The target is a bacterial protein annotated as DNA polymerase subunit beta, possibly a single domain of it: MKTTAEYISILRDYVAKNAGKYHITRMGIFGSVARGEQTEGSDVDVYLETSKPSLFALVHIKEDLQKLFGCDVDIVRLREHMDAFLRSRIEKEGIYVG

The starting binder is an 86-residue helical miniprotein: SKKEKEEEEALEYNAPLNKPPLEELVGYVRRAYKAGFSEQDVIDLLTDQAKDIEEIVRDEKRKKQLLKRIKELIDAVIEIYKKENQ

The predicted pose of the binder on its target:
């Protein structure tokens, strides 16, 4: 099981290498990992914002992160008309990476 | 100009919509399903992608081609998620 700091480090490196390619404008971790409450087998909740939405990019990003983290990853795309409760949780507890 | 550069970036970024046969595009929809994206998440994404194309791409012929492929993808999403949920 990885610590929050380890997940953040992996994600930061990923963003540094891939933000230009996928037009990522914001990315970070929220949920149990951000709160330091993850257990063995926990998924990792990742949020992202992109200036150029693409199905291909989203699929690749999720697949890449699942390989790098070694666990399931739930990706939430930030968008103007997203669920307000979810947006609020990301704003409150999200750990911005890049 | 800045708008011409934005248009070229949009065309390049969306080029995978036009290159492969439809069956390869459907393959990406299946990968999205296997990866755990909900039907609504994928439709919302494709809708936003279409809006971006409509706003940025000025060449009407290229715009129509890209939007047609997105509509084909949305149709594929509906069919694949319906089948896989049965």
């Amino acid at each position: 099981m990885k610590t929050t700091a380890e997940y953040i480090s992996i994600l930061r490196d990923y963003v540094a290498k891939n933000a230009g390619k996928y037009h990522i404008t914001r990315m970070g971790i929220f949920g149990s990992v951000a709160r330091g409450e993850q257990t063995e087998g926990s998924d990792v909740d990742v949020y992202l914002e992109t200036s150029k939405p693409s199905l291909f990019a989203l699929v690749h990003i999720k697949e890449d992160l699942q390989k790098l983290f070694g666990c399931d990853v739930d990706i939430v795309r930030l968008r103007e008309h997203m669920d307000a409760f979810l947006r609020s949780r990301i704003e409150k507890e999200g750990i911005y990476v890049g | 100009s800045k708008k011409e550069k934005e248009e070229e970036e949009a065309l390049e970024y969306n080029a995978p919509l036009n290159k492969p046969p439809l069956e390869e595009l459907v393959g990406y929809v299946r990968r999205a399903y296997k990866a755990g994206f909900s039907e609504q998440d994928v439709i919302d994404l494709l809708t936003d992608q279409a809006k971006d194309i409509e706003e940025i791409v000025r060449d009407e012929k290229r715009k129509k081609q890209l939007l047609k492929r997105i509509k084909e993808l949305i149709d594929a999403v509906i069919e694949i998620y319906k089948k896989e949920n049965q």

The site centres on a target helix that exposes hydrophobic L55, F56, L58 and V59. Just before it lies a loop carrying K52, P53 and S54, and the target's charged K62, E63, R77 and R79 line the edges. Every structure and outcome below is computed, with nothing measured at the bench.

The first step is Y13R. The binder's Y13 rests against target H23, K52 and S54 and hydrogen-bonds to the K52 backbone. Is arginine a help, a hindrance, or neither for predicted binding? Neither, really. R13 touches only target K52, bringing like charges together, and binder Q49 leaves target P53. The contacts do not explain why this costs so little. The starting design stays.

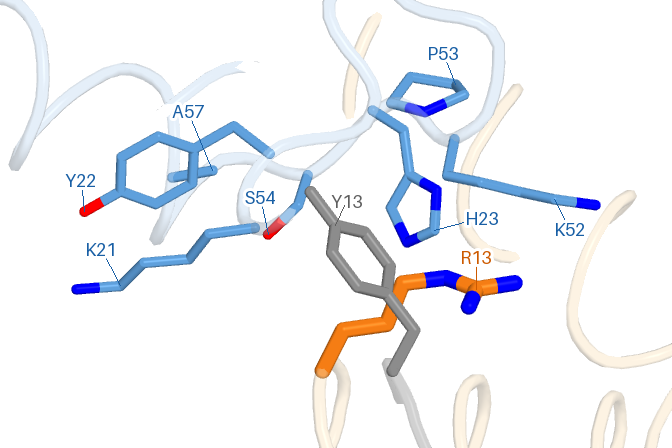
Y13R, with the old side chain in gray, the new one in orange, and target residues including H23, K52 and S54 in blue. The close-ups each come from a single predicted structure, whose polar contacts are dashed; some don't hold up in repeat predictions, and the text doesn't count them.

Binder L45, in helix 3, sits among target S54, L55, L58 and R77. Can you order L45F without worrying about losing binding? No, predicted binding drops. F45 loses target S54, binder D48 and Q49 come off target P53, and binder L25 comes off target F56. The ring probably props the surfaces apart, and it is not kept.

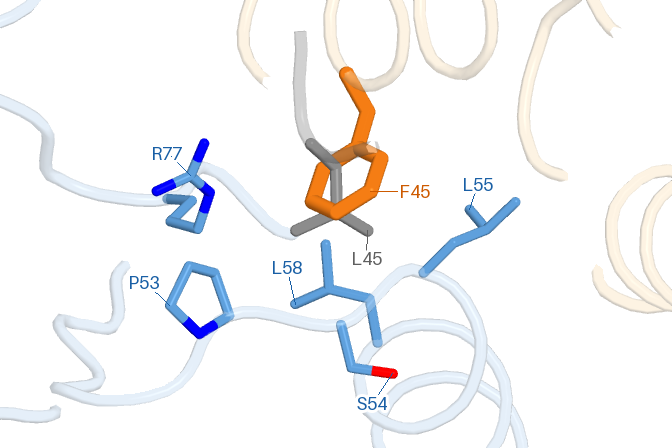
L45F beside target P53, S54, L55, L58 and R77.

L45V replaces the same leucine in the same hollow. Would you class it as affinity-enhancing, affinity-reducing or neutral? Strongly affinity-enhancing, by prediction. V45 keeps all of leucine's partners and adds target P53. Binder D44 gains a backbone hydrogen bond with target R77, and binder D48 a salt bridge to target R79. A more compact hydrophobic side chain seems to let helix 3 settle closer. This becomes the best design so far.

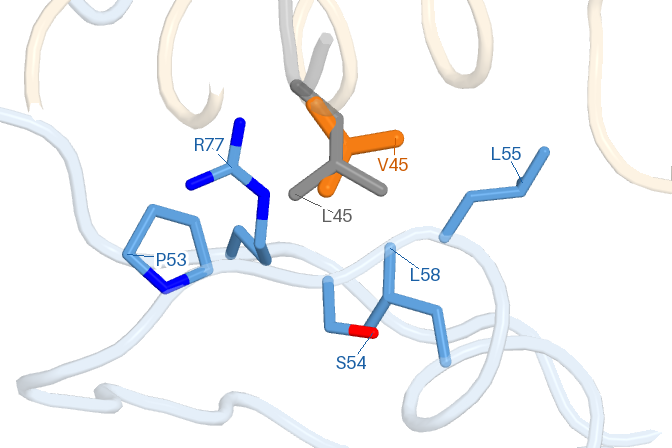
L45V beside target P53, S54, L55, L58 and R77.

Now take R31V/A32I/D48Q. In helix 2, R31 lies against target V59 and pairs with E63, while A32 grazes target L55 and V59. D48 touches target P53 and pairs with R77 and R79. Is this variant a weaker or stronger partner? Far weaker, the prediction suggests, and it is set aside. It has no reliable bound arrangement, so there are no new contacts to read. Removing two salt-bridging charges may contribute, but no single mutation can be blamed.

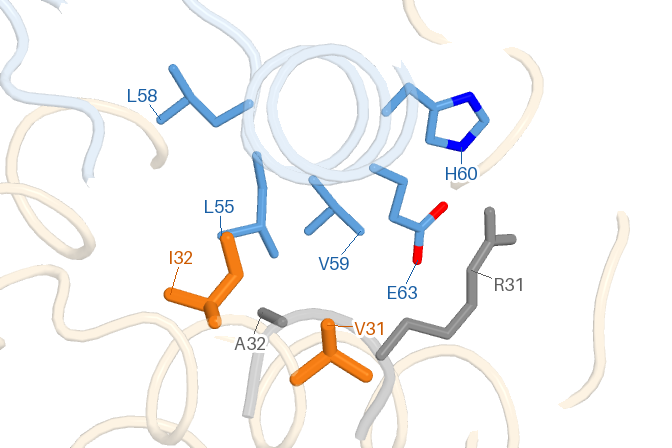
R31V and A32I with target L55, L58, V59, H60 and E63.

D52Q changes a helix 3 aspartate that only brushes target S51, K52 and P53. How would you characterise the outcome? Essentially unchanged predicted binding. Q52 hydrogen-bonds to the target's S51 backbone, while binder D48 loses its bridge to target R79, so gain and loss may cancel. The mutation is not carried forward.

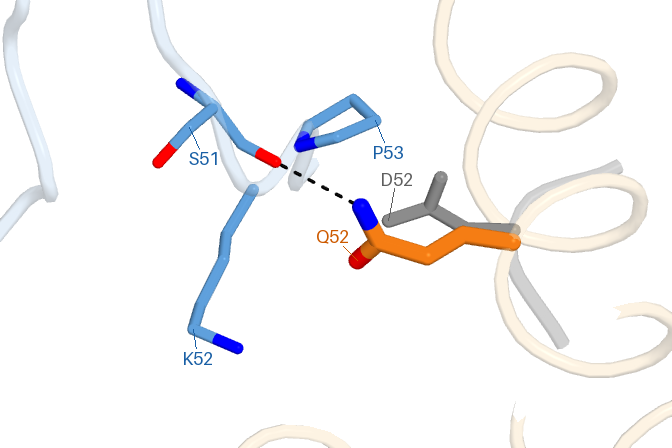
D52Q near target S51, K52 and P53.

R31K/A32G/D44M alters the arginine facing target V59 and E63, the alanine near target L55 and V59, and the aspartate that meets target R77 and R79. True or false: this variant and the best design so far bind about equally? False; it is predicted to bind far worse and is dropped. K31 keeps arginine's contacts, and G32 grazes only target V59. M44 keeps the backbone hydrogen bond, but neither it nor binder D48 now bridges to target R79. Binder Y28 also leaves target V59. Lost charge pairing and a helix loosened by glycine are both plausible causes.

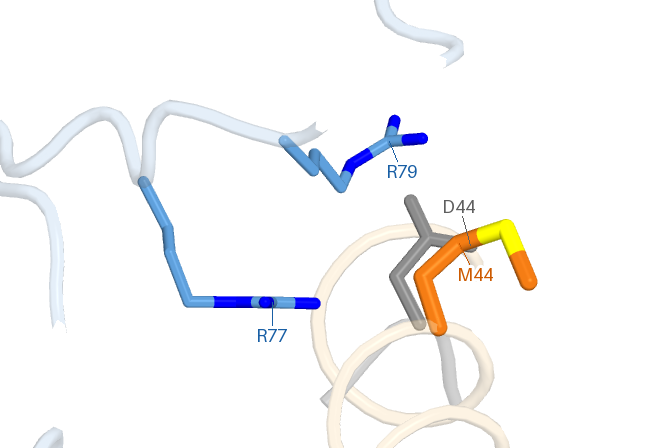
D44M with target R77 and R79.

A32L alone enlarges the alanine that just reaches target L55 and V59. What is your verdict: help, hindrance or neither? A hindrance to modelled binding, so alanine stays. L32 does press against target L55, but binder Y28 loses its packing and hydrogen bond with target H60, and binder R31 comes off target V59. The added bulk probably shifts helix 2 at its neighbours' expense.

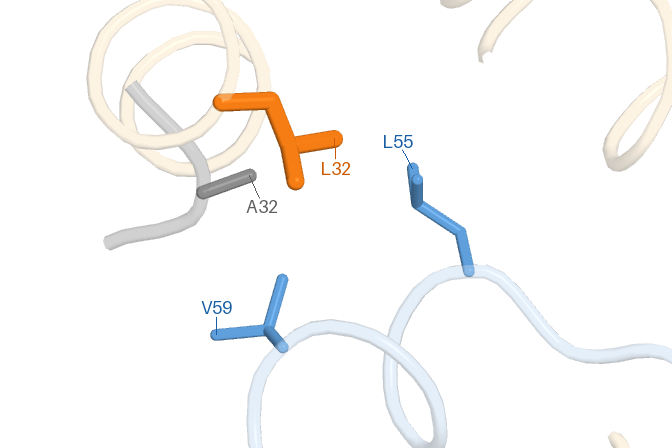
A32L facing target L55 and V59.

In A35G/D52M/L73M, the outgoing A35 touches target K62 and makes a backbone hydrogen bond to it, D52 skims the target's loop, and L73 in helix 4 has no lasting contact. Could you order this one without fear of losing binding? Yes, binding is expected to improve, and it becomes the best design so far. G35 keeps the hydrogen bond, M52 lies against target K52, and M73 reaches target F56. Binder F37 renews its starting contact with target I75, and binder D41 replaces D48 in bridging to target R79. The flexible methionines may extend the nonpolar contact, though the credit cannot be divided among the three mutations.

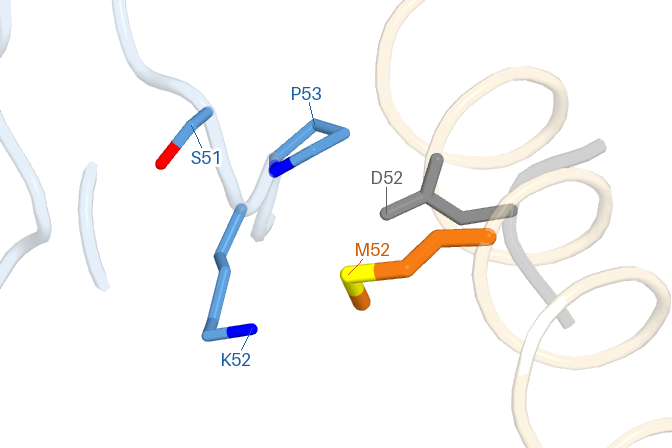
D52M near target S51, K52 and P53.

V45S puts serine where valine contacts target P53, S54, L55, L58 and R77. Does it enhance affinity, reduce it, or leave it alone? It reduces predicted affinity. S45 hydrogen-bonds to the target's L55 backbone but gives up the packing. Being small is apparently not enough here without nonpolar surface to fill the hollow, and valine is retained.

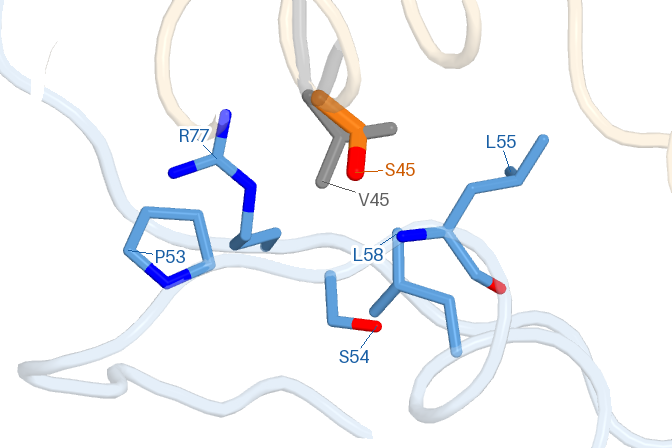
V45S among target P53, S54, L55, L58 and R77.

D48A trims an aspartate that leans on target P53 and R77 and forms a salt bridge with the latter. Does it make a weaker or a stronger partner? Weaker, as modelled. A48 touches only target P53, which suggests that the interaction with the arginine is worth having. D48 stays.

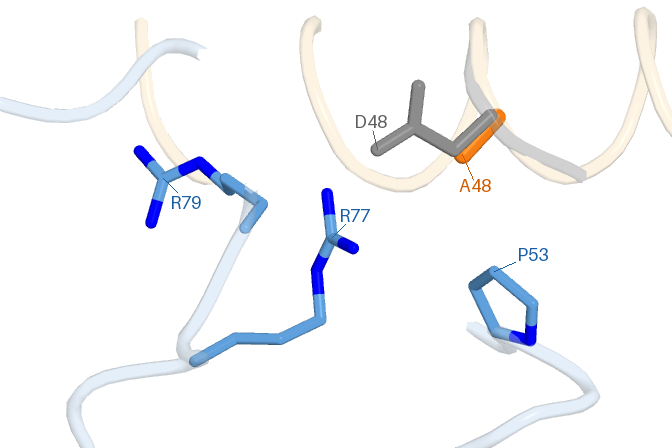
D48A with target P53, R77 and R79.

P16L/A32L/D48E replaces a helix 1 proline resting on target F56, the alanine near target L55 and V59, and the aspartate paired with target R77. What happens to binding? It is predicted to be impaired, and the variant is left behind. L16 has no stable contact, L32 meets target L55, L58 and V59, and E48 keeps the salt bridge. Binder Q49 gains a hydrogen bond to the target's P53 backbone, but binder Y13 loses target H23, S54 and its bond to K52. A32L is unfavorable alone and may account for part of the loss.

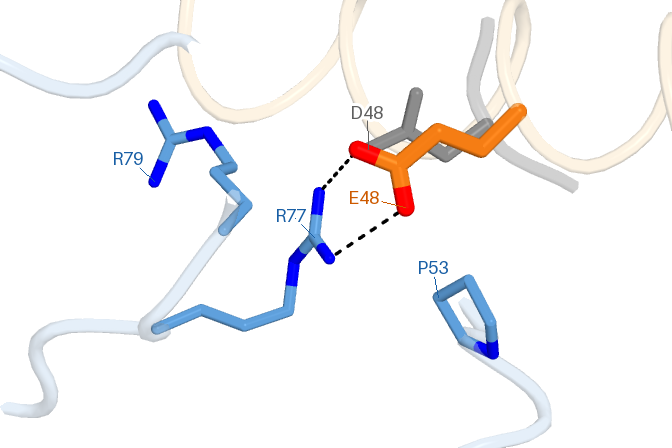
D48E with target P53, R77 and R79.

P20L changes a binder loop proline that has no consistent contact with the target. Is it true that the variant and the best design so far bind about equally? No, the variant is predicted to bind better, and it is carried forward. L20 makes no consistent contact either, so the contacts leave this gain unexplained.

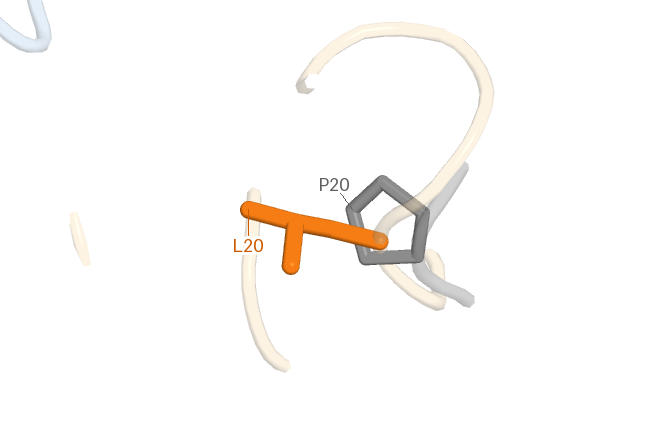
P20L, with no target residue close enough to be drawn.

D48Q, now on its own, swaps an amide for the acid that touches target P53 and pairs with R77. Does it help, hinder, or do neither? It hinders computed binding and is not kept. Q48 holds on to target P53 but loses the bridge. Binder D41 and D44 pair with target R77 instead, and D44 gives up its backbone hydrogen bond and its hold on target R79. As with alanine, the missing negative charge is the likely cause.

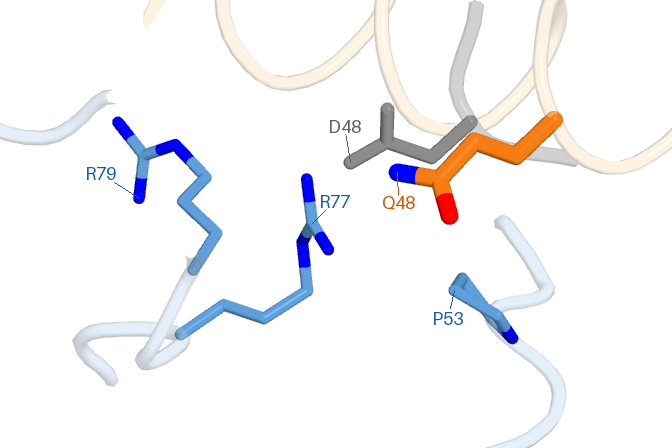
D48Q with target P53, R77 and R79.

Consider Y28P/Q40R/M52Q. Y28 in helix 2 covers target F56, V59 and H60 and hydrogen-bonds to the histidine, Q40 has no regular partner, and M52 touches target K52. Is it safe to order? No, predicted binding falls sharply, and the best design so far stands. P28 retains only target F56, R40 brings positive charge near target R79, and Q52 touches target K52 while bonding to the S51 backbone. Binder L20 reaches target F56, but binder Q49 loses its bond to the target's L55 backbone. A lost ring, a proline within a helix and charge repulsion could each contribute.

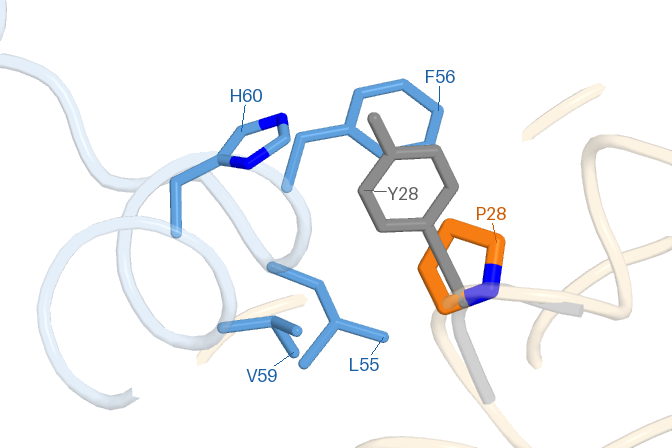
Y28P with target L55, F56, V59 and H60.

K19E reverses the charge of a helix 1 lysine with no persistent target contact. Is it affinity-enhancing, affinity-reducing or neutral? Neutral, by prediction. E19 likewise finds no target partner, which probably explains the indifference. Lysine remains.

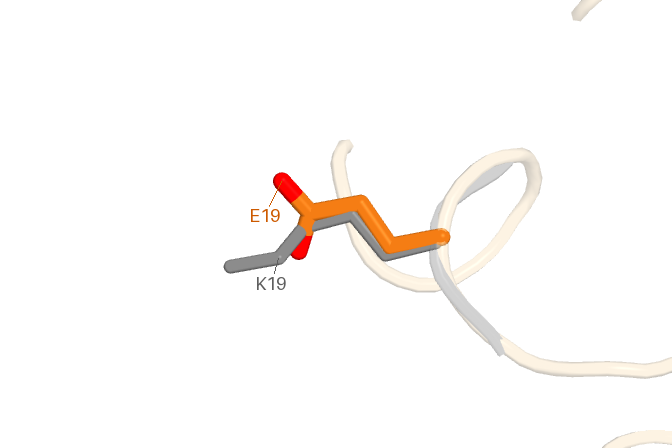
K19E, with no target residue near enough to be shown.

F37W enlarges a binder loop residue that sits against target L58, K62 and I75. Is the result a weaker or stronger partner? Apparently neither, in the prediction. W37 keeps those contacts, adds target V59 and hydrogen-bonds to the target's I75 backbone. The contacts do not show why these additions bring no benefit, and phenylalanine is kept.

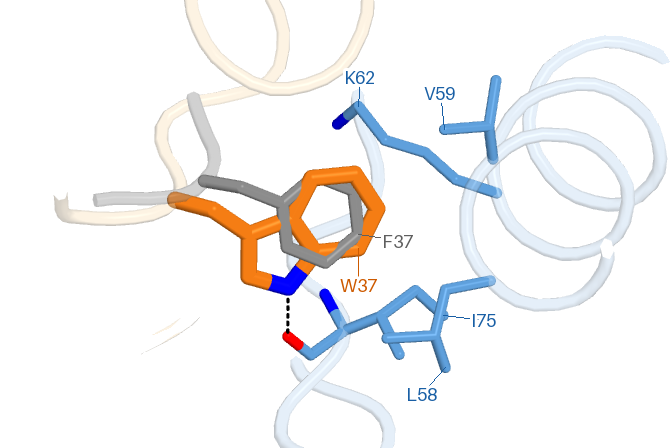
F37W against target L58, V59, K62 and I75.

The best design overall carries P20L/A35G/L45V/D52M/L73M, has a confidently modelled interface, and is predicted to bind far better than the start: SKKEKEEEEALEYNAPLNKLPLEELVGYVRRAYKGGFSEQDVIDVLTDQAKMIEEIVRDEKRKKQLLKRIKEMIDAVIEIYKKENQ

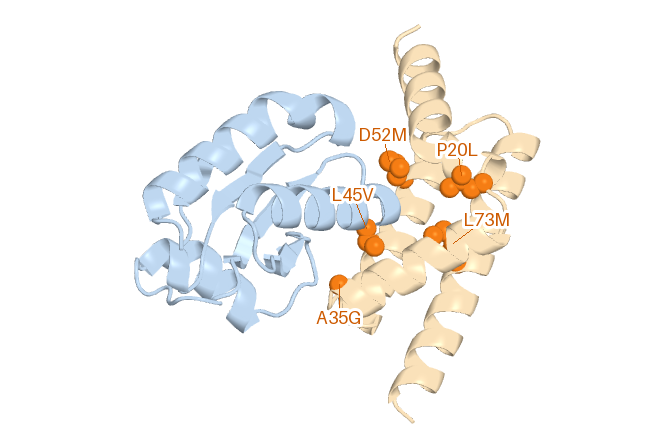
The whole final complex, with the target in pale blue, the binder in pale orange, and side chains that differ from the start as orange spheres.

Against this target, the predictions favor a close hydrophobic fit. Binder position 45 does best with compact valine, ahead of leucine, phenylalanine or serine, while V42 and L46 join it around target L55. Binder P16, L17, L25, Y28 and M73 surround target F56, and either phenylalanine or tryptophan at binder position 37 covers target L58 and I75. Binder Y13, Q49 and M52 line the target's loop, although position 13 also tolerates arginine. Leucine is favored over proline at binder position 20 for reasons the contacts do not reveal.

At the edges, the predictions favor complementary charge: binder D41 and D44 toward target R79, binder R31 toward target E63 and, most directly supported, an acid at binder position 48 toward target R77. They argue against neutralising that acid, adding bulk at binder position 32, or making position 45 large or polar. On the less certain evidence of combined mutations, they also discourage proline at binder position 28, glycine at 32, and removing negative or adding positive charge near target R79.